# Antibody recognition of archaeal eL33: a residue-by-residue look at one interface

The target is the large ribosomal subunit protein eL33 from Archaea, a small protein of the ribosome. The chain shown may be only one domain of it.

Target sequence: MEGTIVNFRRNSTGQRTNHLIITVKDVDNKEKASKLVGKKVTYNTGKKDMIGKVNAIHGNKGAVRAVFETGLPGQCLGKKVKVDKIETFLY

The site is strongly basic. Arg9, Arg16 and Arg65 lie near one another in it, and Lys40 and Lys53 supply more positive charge. Between the charges are greasy patches at Val37, Ile51, Ile57 and Val67, and Glu69 is a rare acidic spot. An antibody therefore has to pair acids with the arginines and lysines while fitting hydrophobic side chains into the gaps.

The binder is an antibody Fv, with heavy chain HC and light chain LC, each numbered sequentially from its first residue. The starting design is the first baseline. Every structure here is modelled, and every effect on binding is a computed estimate, not a laboratory result.

Starting design: VH: EVQLVESGGGLVQPGGSLRLSCAASGYTSDEYLMNWVRQAPGKGLEWVGRIPMDDGVTQYSGKFKGRFTISADTSKNTAYLQMNSLRAEDTAVYYCARSDLLSIYQNLVWGQGTLVTVSS VL: DIQMTQSPSSLSASVGDRVTITCRSSQSLFFFKGKYNLEWYQQKPGKAPKLLIYKASSLESGVPSRFSGSGSGTDFTLTISSLQPEDFATYYCFQGSGLPYTFGQGTKVEIK

The two are predicted to dock like this:
Amino acid sequence: MEGTIVNFRRNSTGQRTNHLIITVKDVDNKEKASKLVGKKVTYNTGKKDMIGKVNAIHGNKGAVRAVFETGLPGQCLGKKVKVDKIETFLY
Amino acid sequence: EVQLVESGGGLVQPGGSLRLSCAASGYTSDEYLMNWVRQAPGKGLEWVGRIPMDDGVTQYSGKFKGRFTISADTSKNTAYLQMNSLRAEDTAVYYCARSDLLSIYQNLVWGQGTLVTVSS
Amino acid sequence: DIQMTQSPSSLSASVGDRVTITCRSSQSLFFFKGKYNLEWYQQKPGKAPKLLIYKASSLESGVPSRFSGSGSGTDFTLTISSLQPEDFATYYCFQGSGLPYTFGQGTKVEIK
């Protein structure tokens, strides 16, 4: 699935560069967004893949929050990410 | 050090309502999720739902069909569990448990629990 | 929903014994590069649960090294290498891979 980085999440003392708000193509409500919780998010910097996880729902219109292992550069705003939908079955 | 204290448990008749509170201390940040987890006497743990403490989009186990509502007052670092239309099967110890919004793992930190008994 | 099944439901053991508890999930808990959305919790009677293991195999700070976790995919194991008096408790596996979050039914570890 394709997503777009909208913003960094902020707290009362500043912004967290590893905590992002992401909109996801064709995900426009809380019910659809809730199915993304736990999924892997990948941002390619051109040099490497940065890995994150959808952690929570943001708002009522399908946005999600993603937490990345390391902080993302500010250049990521407006860029695309990959959100995995496929569960891996192992017998 | 974070401490979580549940309160509001007690005896209630079937069909009744009860509101539980979970007060957090030791942190000033709202960068966490508060989970509610219950445990019937002699039984296992059951996740009820959770709320991000910063802006309140809740998620629930579908088992409770809207009978339970989770809310928060972030100025008091307190989460609430409103339980309506209570049944005998809702008798349990109710725990609050926090997870870090900045972590990809849950790593729950638990309160002491509060007992809810639903009985005639 | 992801179902979590523990085995055994209870066991009796002596101080110093090696104890093994298994947990099986109905879906893979794989996240990324050997990391799994599987946690282990210990609960003593009348007390709240306490985190022991996260990522299936990472030991939480302050947890004794006699506890270890292993496994992959859908099959996970908690091991206590030399059981101590304070380890008599109920143990739960937990999945954080998808909502609703779910626990195993628990494994009670008893004296003898």
């Amino acid at each position: 699935m394709e997503g777009t980085i909208v913003n960094f999440r902020r707290n009362s003392t500043g912004q967290r560069t590893n905590h992002l708000i992401i909109t996801v193509k064709d995900v426009d409500n809380k019910e659809k967004a809730s199915k993304l919780v736990g999924k892997k998010v990948t941002y390619n910097t051109g040099k490497k893949d940065m890995i994150g996880k959808v952690n929570a729902i943001h708002g009522n219109k399908g946005a999600v929050r993603a937490v990345f292992e390391t902080g993302l550069p500010g250049q990521c705003l407006g860029k695309k990410v990959k959100v995995d939908k496929i569960e891996t079955f192992l017998y | 050090e974070v401490q979580l204290v549940e309160s509001g448990g007690g005896l209630v008749q079937p069909g009744g309502s009860l509101r539980l509170s979970c007060a957090a201390s030791g942190y000033t940040s709202d960068e966490y999720l508060m989970n509610w987890v219950r445990q019937a006497p002699g039984k296992g743990l059951e996740w009820v739902g959770r709320i991000p403490m910063d802006d309140g989009v809740t998620q629930y186990s579908g088992k409770f069909k809207g009978r339970f509502t989770i809310s928060a007052d972030t100025s008091k670092n307190t989460a609430y569990l409103q339980m309506n239309s209570l049944r005998a099967e809702d008798t349990a110890v109710y725990y609050c448990a926090r997870s870090d919004l900045l972590s990809i793992y849950q790593n729950l930190v638990w309160g002491q629990g509060t007992l809810v008994t639903v009985s005639s | 929903d992801i179902q979590m099944t523990q085995s055994p439901s209870s066991l009796s053991a002596s101080v110093g014994d090696r104890v093994t508890i298994t947990c099986r999930s109905s879906q893979s808990l794989f996240f990324f590069k050997g990391k799994y959305n599987l946690e282990w919790y210990q609960q003593k009677p009348g007390k709240a649960p306490k985190l022991l293991i996260y990522k299936a195999s990472s030991l939480e700070s302050g947890v004794p090294s006699r506890f270890s976790g292993s496994g992959s995919g859908t099959d996970f194991t908690l091991t206590i290498s030399s059981l101590q008096p304070e380890d008599f408790a109920t143990y739960y596996c937990f999945q954080g891979s998808g909502l609703p979050y779910t626990f195993g039914q628990g494994t009670k570890v008893e004296i003898k």

## CDR-H3 and the CDR-L1 loop

The first mutant carried HC I104L, in CDR-H3. It was predicted to bind better and became the baseline. Ile104 had packed against the target's Lys53, Val67 and Glu69, with a backbone hydrogen bond to Lys53. Leu104 kept all of that and added contact with Gly52, while a backbone hydrogen bond from LC Gly96 to Lys53 disappeared. Leucine's different shape probably suited this mixed surface slightly better.

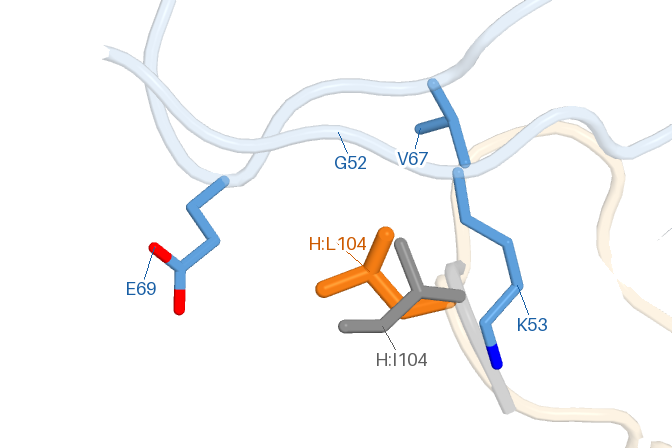
Close-up of HC I104L with target residues Gly52, Lys53, Val67 and Glu69; the old side chain is gray, the new one orange and the target blue. Here and below, any dashes link polar atoms that lie close in one sampled model; only those that persist from model to model count as bonds in the text.

Next came HC Y105L together with LC F32G. The pair was predicted to be severely damaging, so the baseline stayed. HC Tyr105 had only grazed Lys53, whereas LC Phe32, in CDR-L1, had packed on Ile51. Neither replacement was placed with confidence. Glycine has no side chain to cover Ile51, which may have contributed, but the two changes cannot be separated.

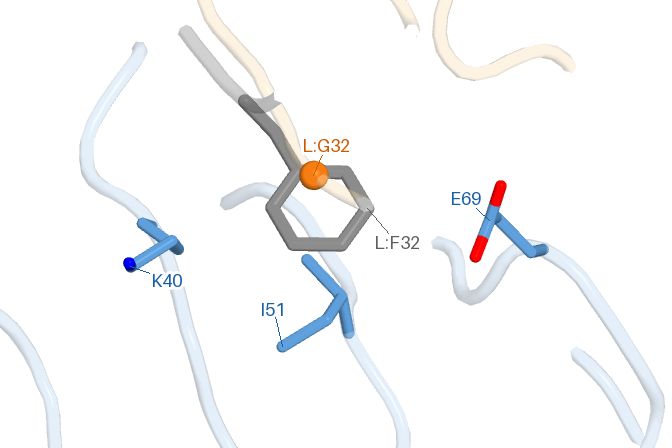
Close-up of LC F32G with target residues Lys40, Ile51 and Glu69.

HC Y105R was then paired with LC F30Y. This mutant, too, was predicted to bind far worse, and it was dropped. LC Phe30 had packed on the target's Phe89, and HC Tyr105 had lightly touched Lys53. The model was unsure where both new side chains sat. An arginine close to Lys53 would put like charges together, a possible cost.

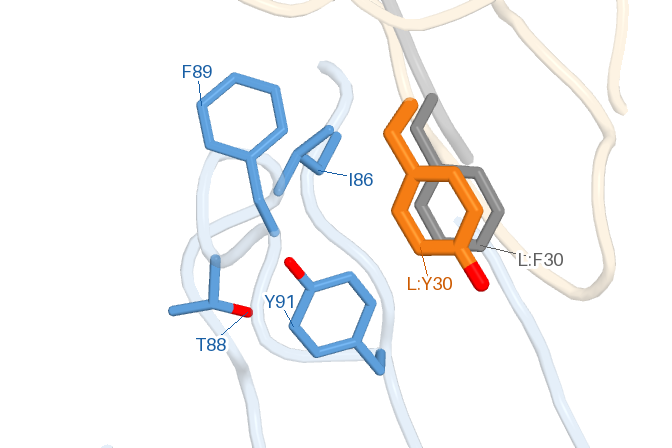
Close-up of LC F30Y with target residues Ile86, Thr88, Phe89 and Tyr91.

With HC Q59I and LC F30K combined, the prediction was again heavily damaging, and the baseline was kept. HC residue 59, in CDR-H2, packed on Ile57 both before and after. LC Lys30 lost the contact with Phe89. Elsewhere, the hydrogen bond from HC Glu31 to Asn11 and the packing of HC Leu104 on Gly52 also went. These contacts do not show which change was responsible.

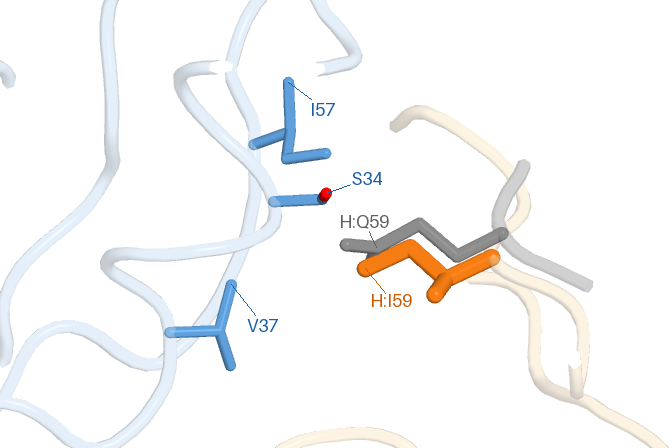
Close-up of HC Q59I with target residues Ser34, Val37 and Ile57.

## CDR-H2 and the arginines

The mutant HC D55Q was predicted to bind worse, and the baseline held. Asp55 formed salt bridges with Arg9 and Arg65, packed on Arg65 and hydrogen-bonded to His58. Gln55 merely brushed Arg65. Glutamine is polar but uncharged, so losing the negative charge between two arginines is the likely reason.

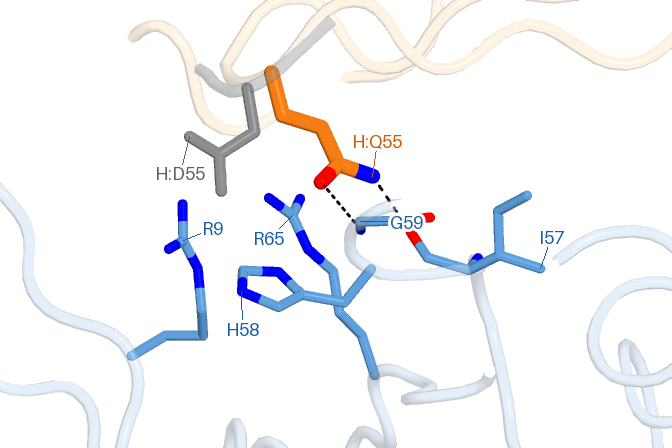
Close-up of HC D55Q with target residues Arg9, Ile57, His58, Gly59 and Arg65.

HC D55W was tested alongside LC F31E, and the result was predicted to be greatly damaging; it was not carried forward. HC Trp55 had only slight contact with Arg65 and no salt bridge. LC Phe31 had packed on Lys40, Gly52 and Lys53, but Glu31 found no lasting partner despite the nearby lysines. The whole pose shifted, and LC Asn37 lost its hydrogen bond to Lys53. Removing an acid from the arginines probably hurt, though the shares of the two changes are unknown.

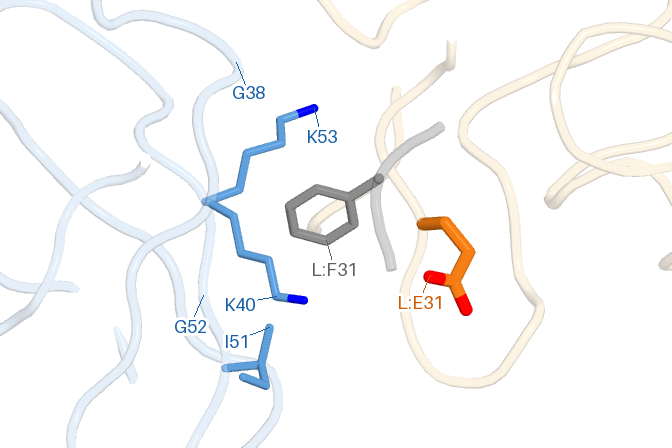
Close-up of LC F31E with target residues Gly38, Lys40, Ile51, Gly52 and Lys53.

## CDR-L1 and CDR-H1

LC F30Y and N37I were made together. Predicted binding was far worse, leaving the baseline in place. Tyr30 packed on Leu90 rather than Phe89. Asn37 had hydrogen-bonded to Lys53, while Ile37 could only pack on it. Giving a charged lysine a purely greasy neighbor is a plausible cost.

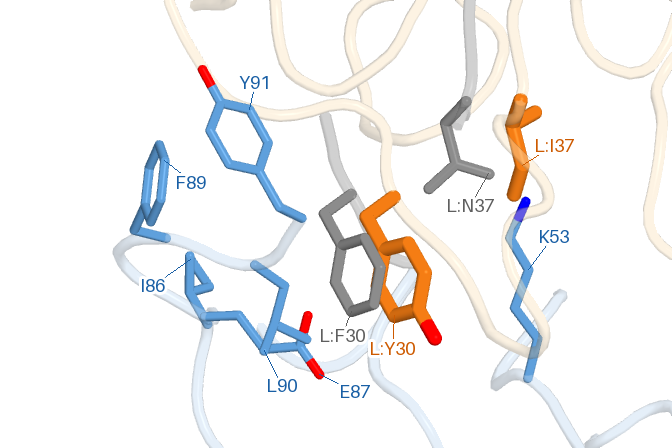
Close-up of LC F30Y and N37I with target residues Lys53, Ile86, Glu87, Phe89, Leu90 and Tyr91.

In CDR-H1, HC E31F was predicted to be tolerated, with binding about equal to the baseline, which was retained. Glu31 had made a salt bridge with Arg16 and a hydrogen bond to Asn11. Phe31 lost both but packed on Arg9, Arg10, Asn11 and His19, and neighboring HC Asp30 gained contacts with Asn11 and Ser12. The broader packing may have offset the lost charge.

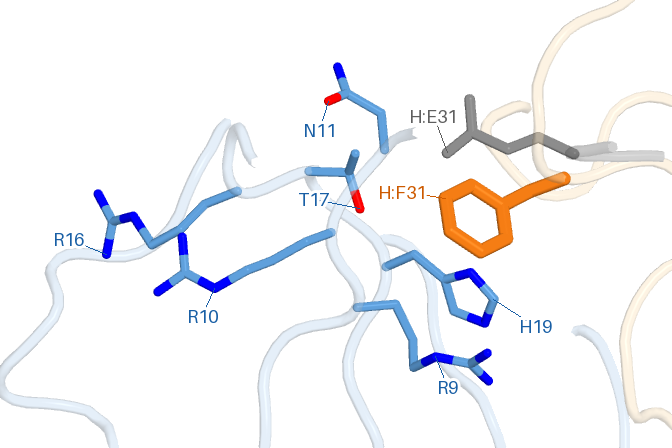
Close-up of HC E31F with target residues Arg9, Arg10, Asn11, Arg16, Thr17 and His19.

LC N37S, on its own, was predicted to be highly damaging and was rejected. Yet Ser37 still hydrogen-bonded to Lys53, just as Asn37 had. The listed contacts therefore do not explain the loss; keeping that one bond was evidently not enough in the model.

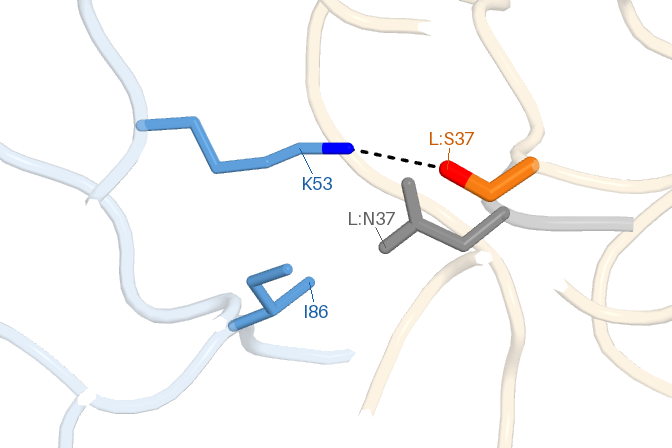
Close-up of LC N37S with target residues Lys53 and Ile86.

## HC Leu102 and LC Phe30

HC L102G and Q106Y, both in CDR-H3, formed the next mutant. It was predicted to bind far worse, and the baseline remained. Leu102 had packed on Arg16 and His19; Gly102 offered only glancing contacts. Residue 106 had no lasting target contact in either form. Loss of the leucine's hydrophobic bulk is the simplest explanation, although Q106Y was not tested separately.

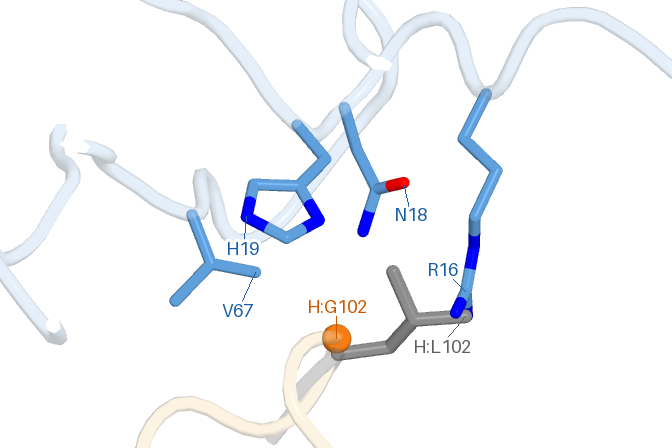
Close-up of HC L102G with target residues Arg16, Asn18, His19 and Val67.

LC F30L was predicted to be neutral, so the baseline did not change. Phe30's packing on Phe89 vanished and Leu30 made no lasting contact. That contact seems to have contributed little.

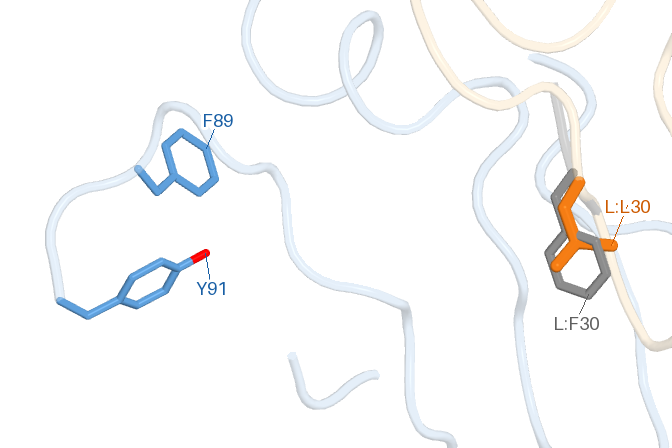
Close-up of LC F30L with target residues Phe89 and Tyr91.

LC F30Y, now alone, was likewise predicted to be tolerated, with no real gain, and was not adopted. Tyr30 also lost Phe89 without a lasting replacement. Since this change was nearly neutral by itself, the heavy losses seen when it accompanied HC Y105R or LC N37I point toward those partners, or toward the combinations.

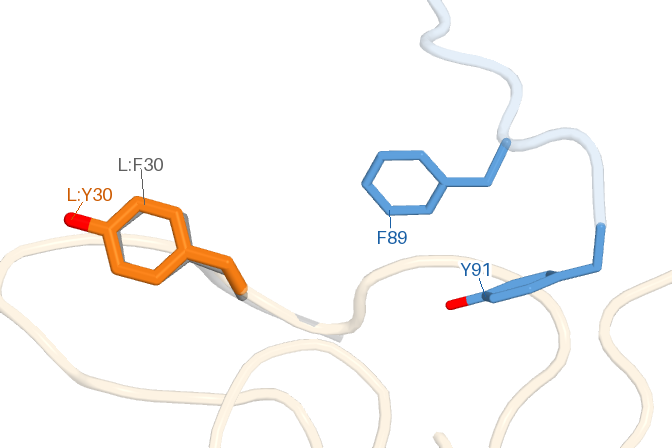
Close-up of LC F30Y with target residues Phe89 and Tyr91.

HC L102W was joined by LC S97Q, and the pair was predicted to be very damaging; the baseline stood. Trp102 reached more of the target than Leu102, packing on Arg9, Asn11, Arg16 and His19, and LC Gln97 packed on Ile86. However, HC Glu31 lost its salt bridge with Arg16. The large ring may have disturbed its surroundings, but S97Q could also have contributed.

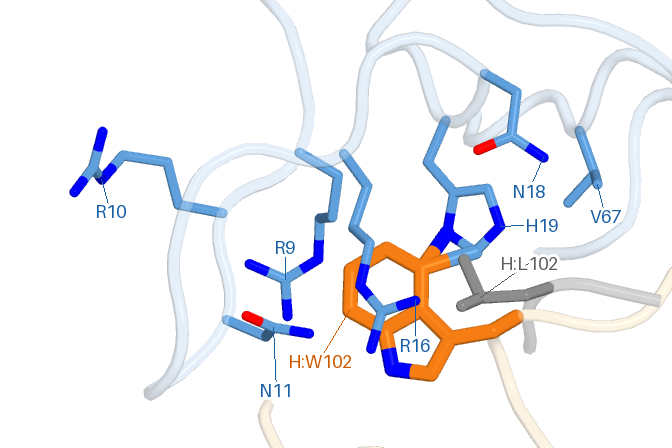
Close-up of HC L102W with target residues Arg9, Arg10, Asn11, Arg16, Asn18, His19 and Val67.

HC D55E and L102Y came as a pair and were predicted to bind worse, so neither was kept. Glu55 retained the negative charge but only skimmed Arg65, without the salt bridges of Asp55. Tyr102 packed on Asn11, Arg16 and His19. Glutamate's extra length may have suited this spot poorly, though the two changes remain entangled.

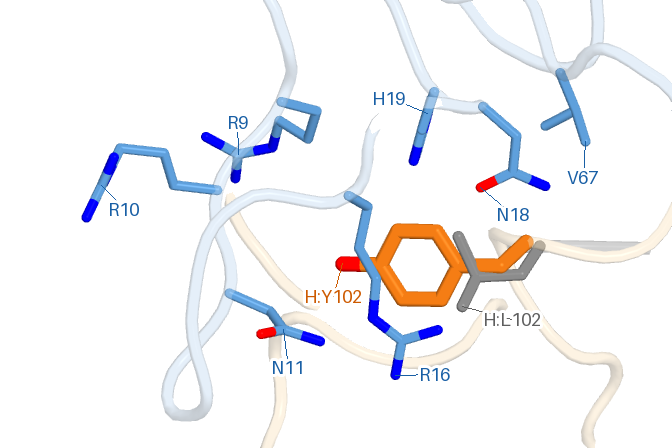
Close-up of HC L102Y with target residues Arg9, Arg10, Asn11, Arg16, Asn18, His19 and Val67.

## HC Leu33, LC Tyr101 and the Lys53 contacts

HC L33I, in CDR-H1, and LC Y101F, in CDR-L3, were introduced together. The mutant was predicted to be advantageous and became the new baseline. Residue 33 touched Asn55 lightly before and after, and residue 101 did the same with Val37. Nothing in these contacts explains the gain, nor which change earned it.

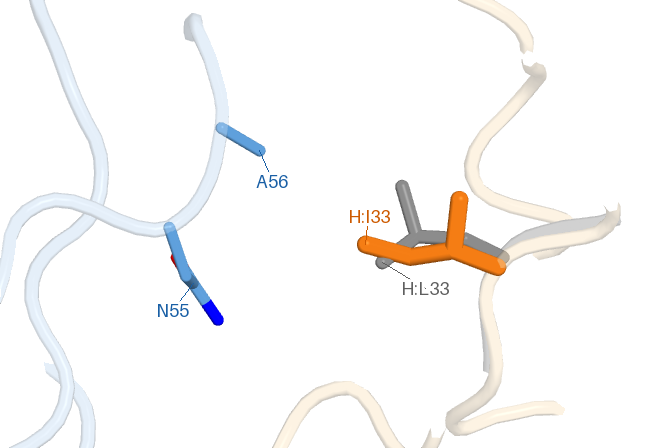
Close-up of HC L33I with target residues Asn55 and Ala56.

HC Y105W and LC N37D were then combined. Binding was predicted to be better again, and both changes entered the baseline. HC Trp105 still only skimmed Lys53. LC Asp37 replaced Asn37's hydrogen bond to Lys53 with a salt bridge, while LC Phe31 lost its packing on Gly52. Opposite charges meeting at Lys53 offer a reasonable explanation, but Y105W may have helped as well.

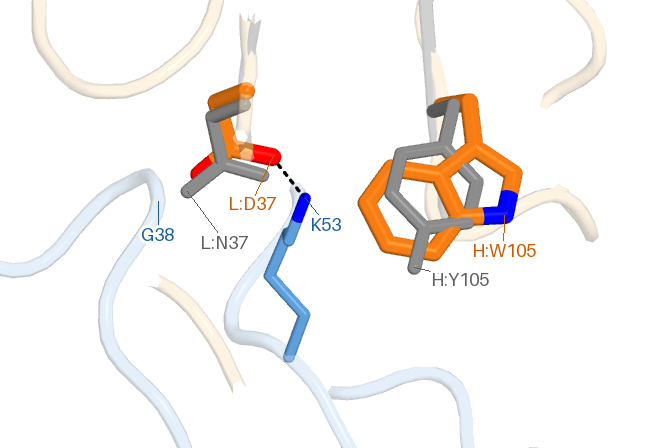
Close-up of LC N37D and HC Y105W with target residues Gly38 and Lys53.

That mutant was the best overall, predicted to bind far better than the starting design. It combined HC L33I, I104L and Y105W with LC N37D and Y101F.

Final design: VH: EVQLVESGGGLVQPGGSLRLSCAASGYTSDEYIMNWVRQAPGKGLEWVGRIPMDDGVTQYSGKFKGRFTISADTSKNTAYLQMNSLRAEDTAVYYCARSDLLSLWQNLVWGQGTLVTVSS VL: DIQMTQSPSSLSASVGDRVTITCRSSQSLFFFKGKYDLEWYQQKPGKAPKLLIYKASSLESGVPSRFSGSGSGTDFTLTISSLQPEDFATYYCFQGSGLPFTFGQGTKVEIK

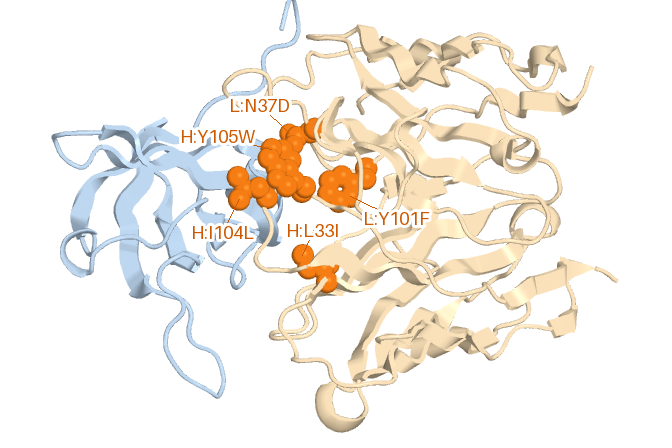
The whole final complex, with the target pale blue, the binder pale orange and the side chains that differ from the start shown as orange spheres.

## What this target wants from a binder

The predictions favor acids facing the arginines. HC Asp54 bridged Arg9 and Arg65 throughout and was never varied. At HC 55, aspartate looked best: glutamine alone was worse, and tryptophan and glutamate failed in pairs. HC 31 was more forgiving, since phenylalanine matched glutamate.

In CDR-H3, they favor leucine at 104 and a medium-sized hydrophobic residue at 102, where glycine, tryptophan and tyrosine all appeared in losing pairs. At 105, tryptophan appeared in a winning pair, while leucine and arginine appeared in losing ones.

On the light chain, position 37 faces Lys53 and seems to want an acid. Aspartate came with a gain, though alongside another change; serine alone was poor, and isoleucine failed in a pair. Phe31 and Phe32 are best kept as aromatic cover for the Lys40 and Ile51 region, though their replacements were tested only in pairs. Position 30 tolerates leucine or tyrosine and is a poor place to look for gains.

Avoid removing negative charge beside the arginines, adding positive charge near Lys53, or assuming that more contacts mean better binding: HC Trp102 made more, and its mutant was still predicted to be much worse.